Designing a minibinder against ribosome-binding factor A

The target is ribosome-binding factor A from Cytophagales, a bacterial protein that helps the small ribosomal subunit mature.

Target sequence: MTQSKRQIKFGKQIQKDLSEIFQKDPRHFFGNSLVTVTGVEMSPDLSFAKTYLSVFPIKDAEEVFYRLDDRKSEVRKLLGNKIGKQVRIIPELAFFHDDTEERASHMDRLIDSLDIPPAEENDEDE

Starting binder sequence: NPFAELIKEAIRANEALLAKFERQLRRGRRYLAQRAEPDPAMEDLVRDLEDFIASIKRRIADLKAQYEAALAQ

This is the structural model for those sequences.
């Protein structure tokens, strides 16, 4: 699905703003887990932001998402304080897991499915 | 500092993924360079690899910034 330039630009701004909000007090939002905002996808009317997060260690992801769900209104309030004069509507937020290990496994399966010659050890240079 | 160590672990994990998939990208590009005919499926895979590698690089940069912030605490 192709997003408009407006959706992409605003999504990047929301990603930056959310990252800054979380960096000010990461233990409050995430506990002892390390969390990175990896992407934001906006709805066409910019009223909704699908926010993708990666979590390390991966075993803690469920707890992180429970904590964030509990604090979703707080996050949106902080976002509104940061951008409220720049926009007509503060978007609603939803948080989704960007599971880097799952993405890597999927990529490995795609590579295996295309039957290309395997890399030789000496090919790992450059 | 346990939080800083967690960030370093995340950086190392992502750097390992980056190295792995950069090798696969070189492998895919070599395959395409050696072919006489186009291979659209391999071209799509190379593009997907480039996008994924770019996302890993962005994550590493963000983690390094978080590491610097954690050390300043």
């Amino acid at each position: 699905m192709t997003q408009s330039k407006r959706q992409i630009k605003f999504g990047k701004q929301i990603q930056k703003d959310l990252s800054e909000i979380f960096q000010k007090d990461p233990r409050h939002f995430f506990g002892n887990s390390l969390v990175t905002v990896t992407g934001v996808e906006m709805s066409p009317d910019l009223s909704f932001a699908k926010t993708y997060l990666s979590v390390f260690p991966i075993k803690d992801a469920e707890e992180v998402f429970y904590r964030l769900d509990d604090r979703k209104s707080e996050v949106r309030k902080l976002l509104g304080n940061k951008i409220g004069k720049q926009v007509r509507i503060i978007p609603e937020l939803a948080f989704f897991h960007d599971d880097t290990e799952e993405r890597a496994s999927h990529m490995d399966r795609l590579i295996d499915s295309l039957d290309i010659p395997p890399a030789e050890e000496n090919d790992e240079d450059e | 500092n346990p939080f800083a160590e967690l960030i370093k672990e995340a950086i190392r994990a992502n750097e390992a993924l980056l190295a792995k998939f950069e090798r696969q990208l070189r492998r895919g590009r070599r395959y395409l360079a050696q072919r006489a005919e186009p291979d659209p499926a391999m071209e799509d895979l190379v593009r997907d690899l480039e996008d994924f590698i770019a996302s890993i690089k962005r994550r590493i940069a963000d983690l390094k910034a978080q590491y610097e912030a954690a050390l300043a605490q």

The site spans a target sheet bearing L34, T36 and F56, a helix running through A104, M107 and I111, and the loop from L114 onward. The binder lays two helices across it, the first including positions 3 to 31 and the second positions 41 to 69.

All structures and outcomes here are computed, not measured, with each mutant's effect inferred from a prediction of the complex. Mutations are always in the binder, and each mutant is made from and compared with the template, the best design so far.

1. Does F3Y+E9F+L45W leave the target bound more firmly than the template does? Prediction: no, far less firmly. In the template, F3 grazes target S33 and L34, E9 lies against target F56, and L45 rests on target I111 and L114. The mutant has no reliable docked structure. Tryptophan may be too bulky at 45, but the mutations cannot be judged separately.

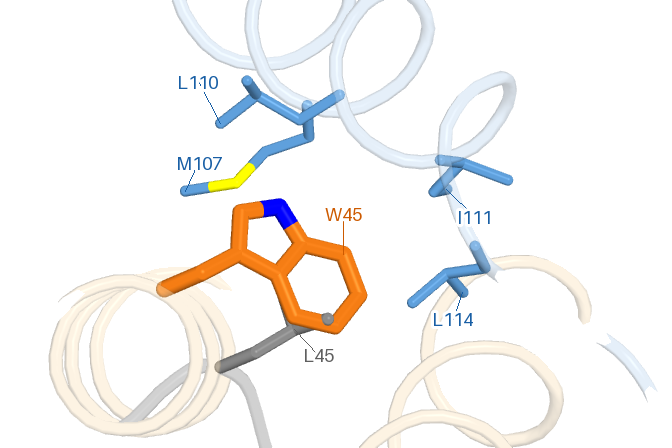
L45W beside target M107, L110, I111 and L114, with the old side chain gray, the new one orange and target residues blue. Only one of the repeated predictions is pictured each time, with dashes for its possible hydrogen bonds; the text goes by what most predictions agree on, which may be fewer bonds.

2. If you tried L6Y+I7W+F52W, what would you anticipate for binding? Prediction: a large decline. L6 and I7 cover target L34, L6 also meets target F56, and F52 lies along target R103, A104 and M107. With all three enlarged, the model cannot place the binder with confidence, perhaps because of crowding.

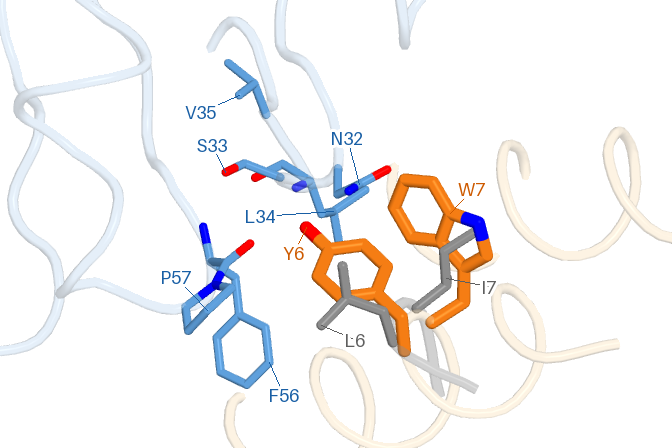
L6Y and I7W, overlaid on the template's pose, near target L34, V35 and F56.

3. Is L6I+L17V+F52A going to bind the target worse? Prediction: yes, much worse. Isoleucine reshapes the contact with target L34 and F56, valine shortens a residue that only brushes target T100 and A104, and alanine removes the ring lying on the target helix. No dependable pose emerges. Lost nonpolar surface is a plausible cause, though no one position is singled out.

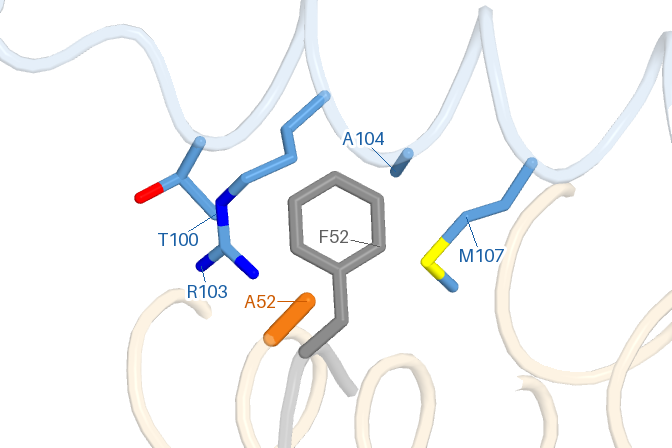
F52A opposite target T100, R103, A104 and M107.

4. What is the verdict on F3I+A41R? Prediction: strongly detrimental. F3 only skims target S33 and L34, and A41 hardly reaches target L114, yet the mutant finds no convincing placement. Such light contacts do not explain so large a loss.

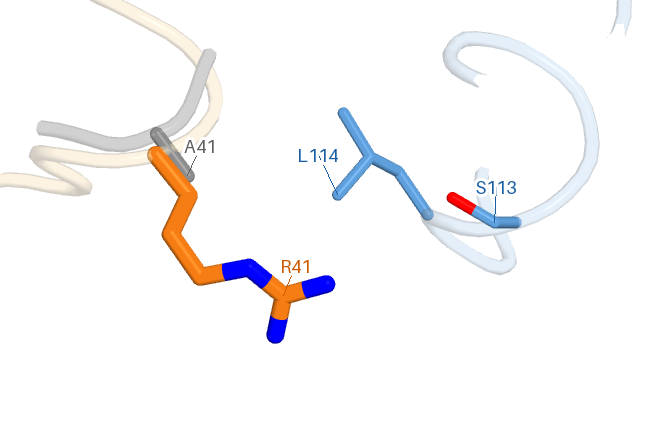
A41R next to target S113 and L114.

5. Would I7V+L17E+Q24F hold the target more firmly? Prediction: no, far less firmly. The mutations trim the side chain on target L34, put a charge near target T100 and A104, and swap the glutamine on target I111 for a rigid ring. Any of these could hurt, and the modelled complex is too uncertain to tell which.

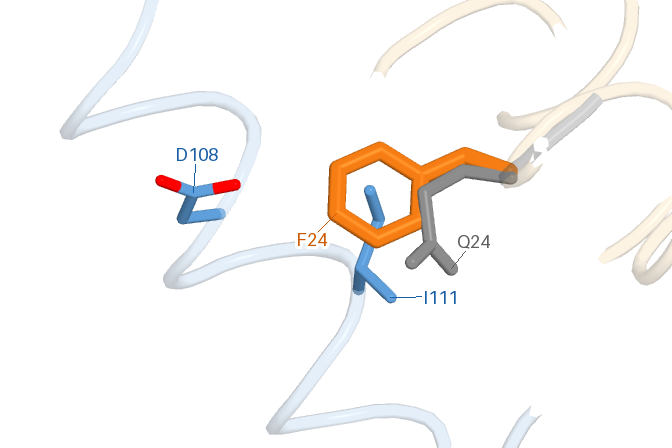
Q24F, overlaid on the template's pose, near target D108 and I111.

6. What would you expect from A10Q+R27K? Prediction: essentially no change in binding. Q10 keeps alanine's contact with target F56 and adds target L34. R27 hydrogen-bonds to the backbone of target I116 and P117, whereas K27 merely brushes I116. Elsewhere, E9 leaves target F56 and L63 gains target T36. Either gains offset losses or the loop bonds matter little. The starting design remains the template.

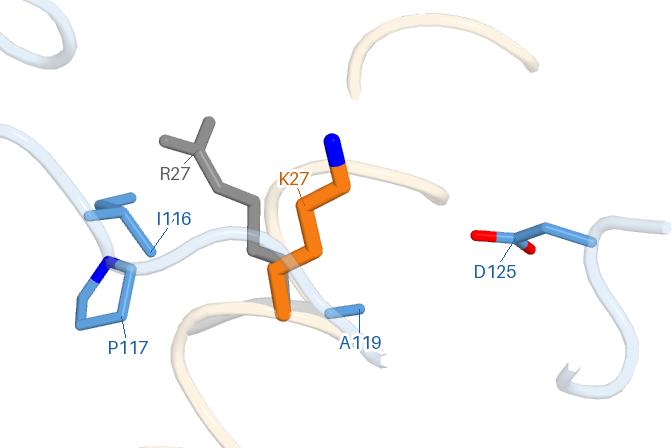
R27K, with the old binder overlaid on the new pose, near target I116, P117 and A119.

7. Will L17H+F21A+R23L bind worse? Prediction: yes, far worse. L17 is marginal to the interface and R23 touches target E124, but F21 spreads across target A104, M107, D108 and I111. The mutant has no trustworthy pose. Removing that ring is the likeliest cause, although it is not tested alone.

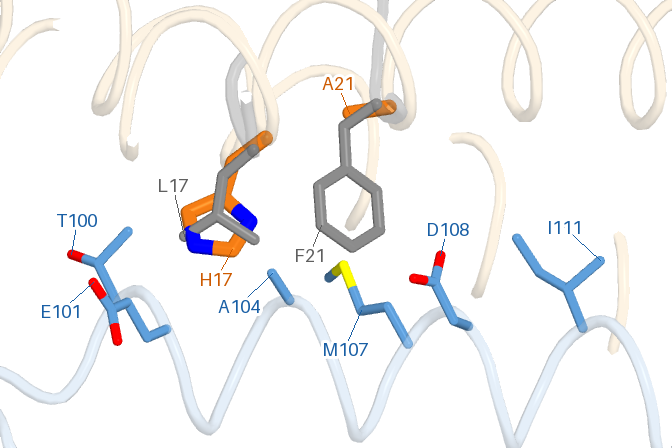
F21A and L17H facing target T100, A104, M107, D108 and I111.

8. Your verdict on E9R+Q24E+L49R? Prediction: strongly detrimental. The original residues lie on target F56, I111 and M107, respectively, and the mutant cannot be docked reliably. Charges are costly to bury, so placing them against the nonpolar I111 and M107 may be the trouble.

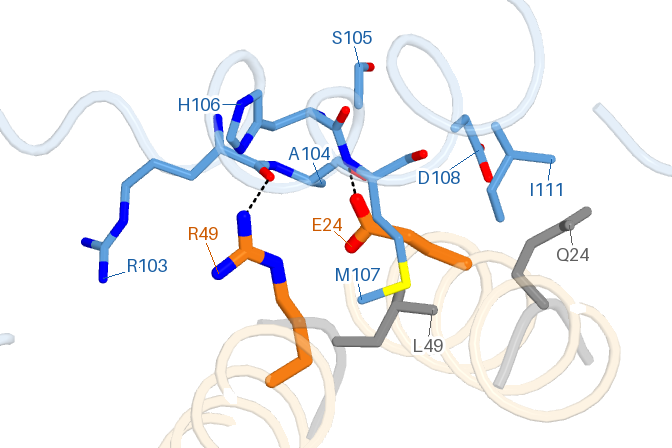
Q24E and L49R along the target helix at R103, M107, D108 and I111.

9. Does E9K+L45I+D62L leave the target more firmly bound? Prediction: yes, much more firmly. K9 still lies on target F56, and I45 shifts from target I111 and L114 to L110. L62 keeps aspartate's contact with target T36 and adds T38, and leucine plausibly suits those threonine methyl groups better than a carboxylate does. R59 gains target T100 and a salt bridge to target E101, and Q66 bonds to the backbone of target V35, while F52 loses target M107. The credit belongs to the set, and this mutant becomes the template.

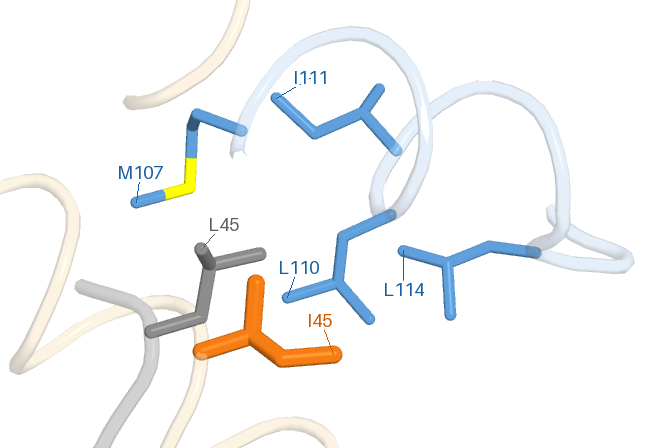
L45I among target M107, L110, I111 and L114.

10. If you made R23Q+L63K, what would you anticipate? Prediction: a large decline in binding. In the new template, R23 just reaches target A119, and L63 lightly touches target L34 and T36. The model finds no secure arrangement for the mutant. A charge beside L34 may be unwelcome, but these faint contacts leave the size of the loss unexplained.

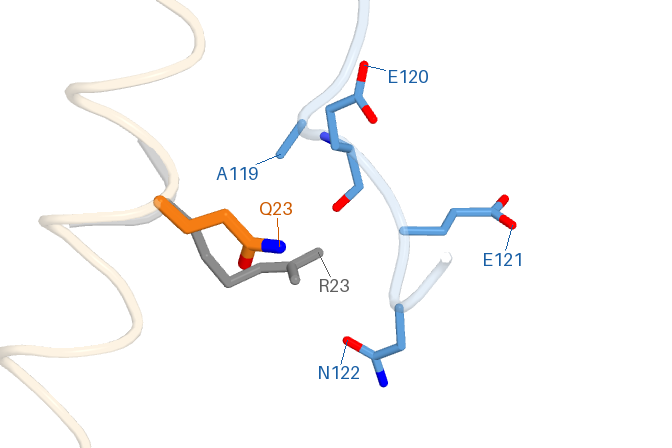
R23Q, overlaid on the template's pose, near target A119, E120, E121 and N122.

11. Is R23K+F52P going to bind worse? Prediction: no, about equally. K23 gives up a faint touch on target A119, and P52 keeps target R103 and A104 but loses T100. F21 slides from target M107 and I111 toward S105, R27 loses its bond to target P117, and L17 and Q24 pick up target E101 and the D108 backbone, respectively. Proline usually strains a helix, so the tolerance is surprising, but it suggests that 52 needs no aromatic ring. The template stays.

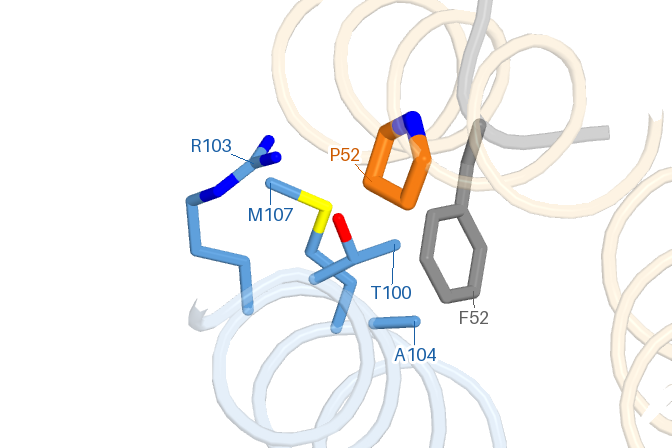
F52P beside target T100, R103, A104 and M107.

12. And the verdict on R27G+L63R? Prediction: detrimental. G27 gives up all of arginine's hold on the target loop from I116 to A119, and Y31 loses target I116. R63, in place of a lightly touching leucine, lies on target L34 and hydrogen-bonds to target T36 and S54, while R59 loses its own bond to S54. The new bonds apparently do not compensate, and glycine may also loosen the first helix.

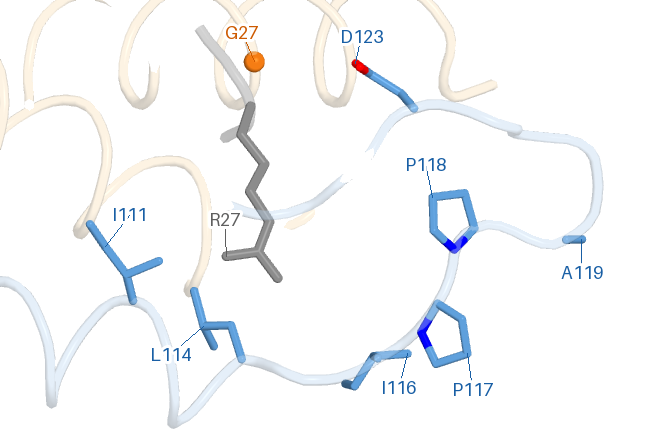
R27G facing target I116, P117, P118 and A119.

13. Would G28F+F52L hold the target more firmly? Prediction: yes, more firmly. G28 has no lasting target contact, whereas F28 nestles against target I111, L114 and I116, a nonpolar patch well suited to a ring. L52 keeps target R103 and A104 and trades T100 for M107. S55 and the D51 backbone now hydrogen-bond to target R103, and L63 settles onto target L34. Filling the space at 28 is an attractive explanation, though the mutations come as a pair. Both join the template.

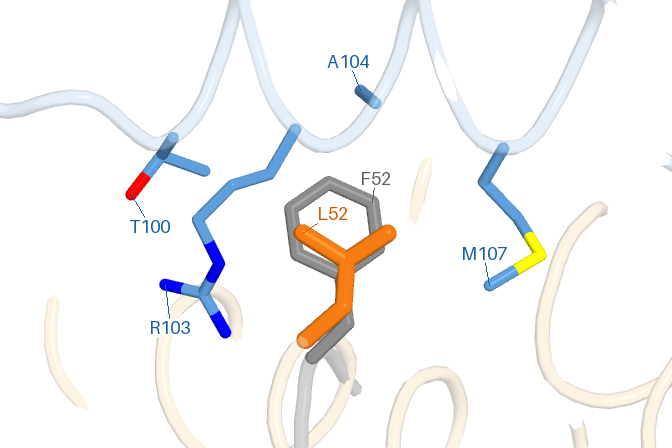
F52L against target T100, R103, A104 and M107.

14. What would you anticipate from Q24M+I56K? Prediction: a large decline in binding. M24 rests on target I111 as glutamine does, and K56, replacing a slight contact with target T100, forms a salt bridge with target E101. Meanwhile, R27 loses its backbone bonds to target I116 and P117 and its contact with P118. That loss is a doubtful explanation, since mutant 6 tolerates losing those bonds. A new salt bridge is evidently no guarantee of a better prediction.

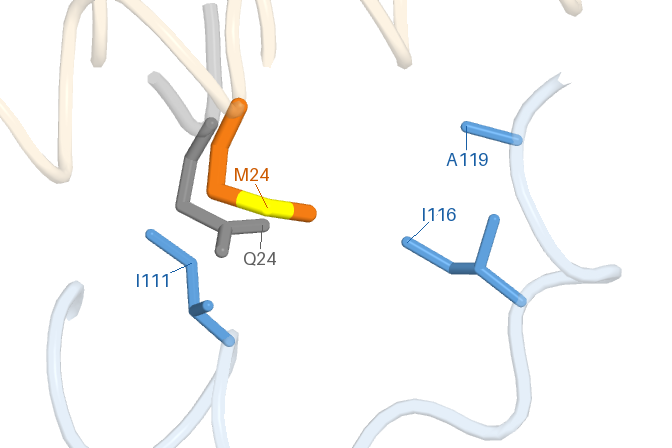
Q24M near target I111, I116 and A119.

15. Will F21Y+R30Q bind worse? Prediction: no, about equally. Y21 preserves the ring's contacts and adds hydrogen bonds to target D108 and the A104 backbone. Q30 lies on target A119 and bonds to E120, which arginine scarcely reaches. These bonds may only replace ones otherwise made with water, and neither mutation is kept.

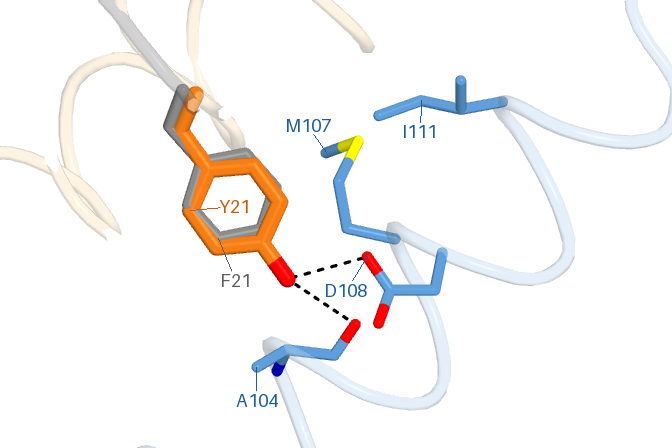
F21Y against target A104, M107, D108 and I111.

16. What is your verdict on R27D+R30Q? Prediction: neutral. D27 gives up arginine's bonds to target I116 and P117, but still touches P118 and bonds to the A119 backbone. Q30 again meets target A119 and the E120 backbone, while M42 loses target L114. The loop seems to accept different polar partners, even with the charge at 27 reversed. The template is unchanged.

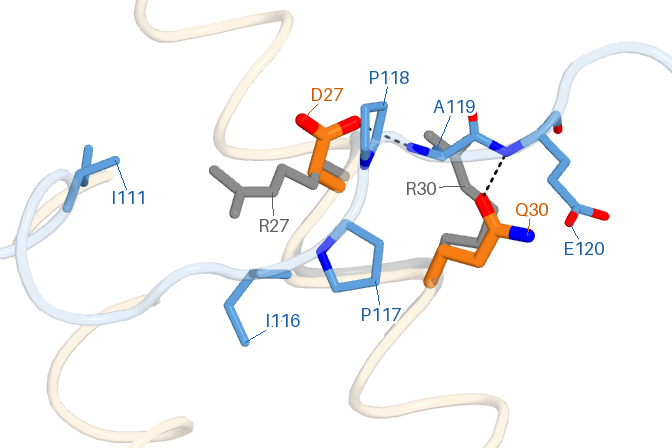
R27D and R30Q along target I116, P117, P118, A119 and E120.

17. Does F21Y+L63F leave the target more firmly bound? Prediction: no, about as firmly. Y21 repeats its bonds to target A104 and D108, F63 adds target T36 to leucine's contact with L34, and L6 gains target S33. Both positions appear to tolerate these rings without benefiting, so the template stands.

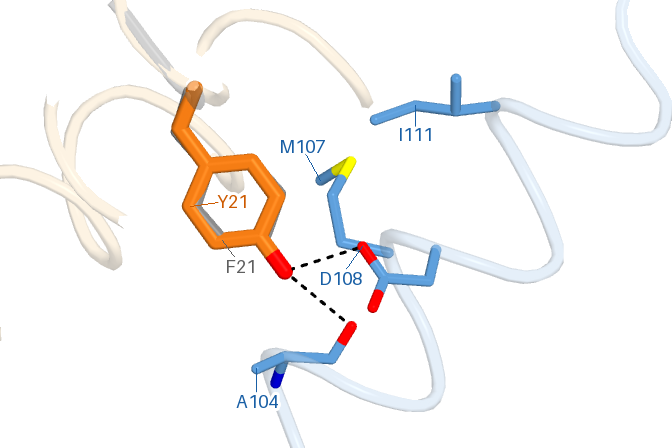
F21Y in this mutant, beside target A104, M107, D108 and I111.

The best design overall is mutant 13, which carries E9K+G28F+L45I+F52L+D62L. Its interface is modelled with confidence, and it is predicted to bind far better than the starting design.

Final binder sequence: NPFAELIKKAIRANEALLAKFERQLRRFRRYLAQRAEPDPAMEDIVRDLEDLIASIKRRIALLKAQYEAALAQ

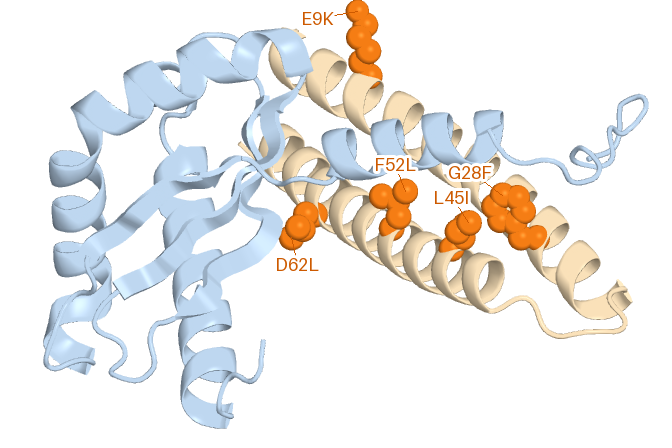
The whole final complex, with the target pale blue, the binder pale orange and the side chains that differ from the start as orange spheres.

So what does this target want? With the caveat that no mutation is tested alone, the predictions favor nonpolar cover along its helix and the start of the loop. That means an aromatic ring at binder position 21, phenylalanine at 28 against target I111, L114 and I116, and medium aliphatic side chains at 45, 49 and 52 around target M107.

On the target sheet, they favor binder L6 and I7 over L34, leucine at 62 on T36 and T38, and leucine or phenylalanine at 63. Polar binder residues complete the modelled interface: K20 pairs with target D108, S55 with R103, R59 with S54, D98 and E101, and Q66 with V35 and T36. Binder position 27 accepts arginine, lysine or aspartate in the combinations tried.

The predictions argue against combinations that enlarge 6, 7, 45 or 52 into bulkier rings, cut 21 or 52 to alanine, put glycine at 27, replace Q24, or place a positive charge at 41, 49, 56 or 63. Extra hydrogen bonds and salt bridges do not reliably help, whereas both predicted improvements include a new nonpolar side chain against the target.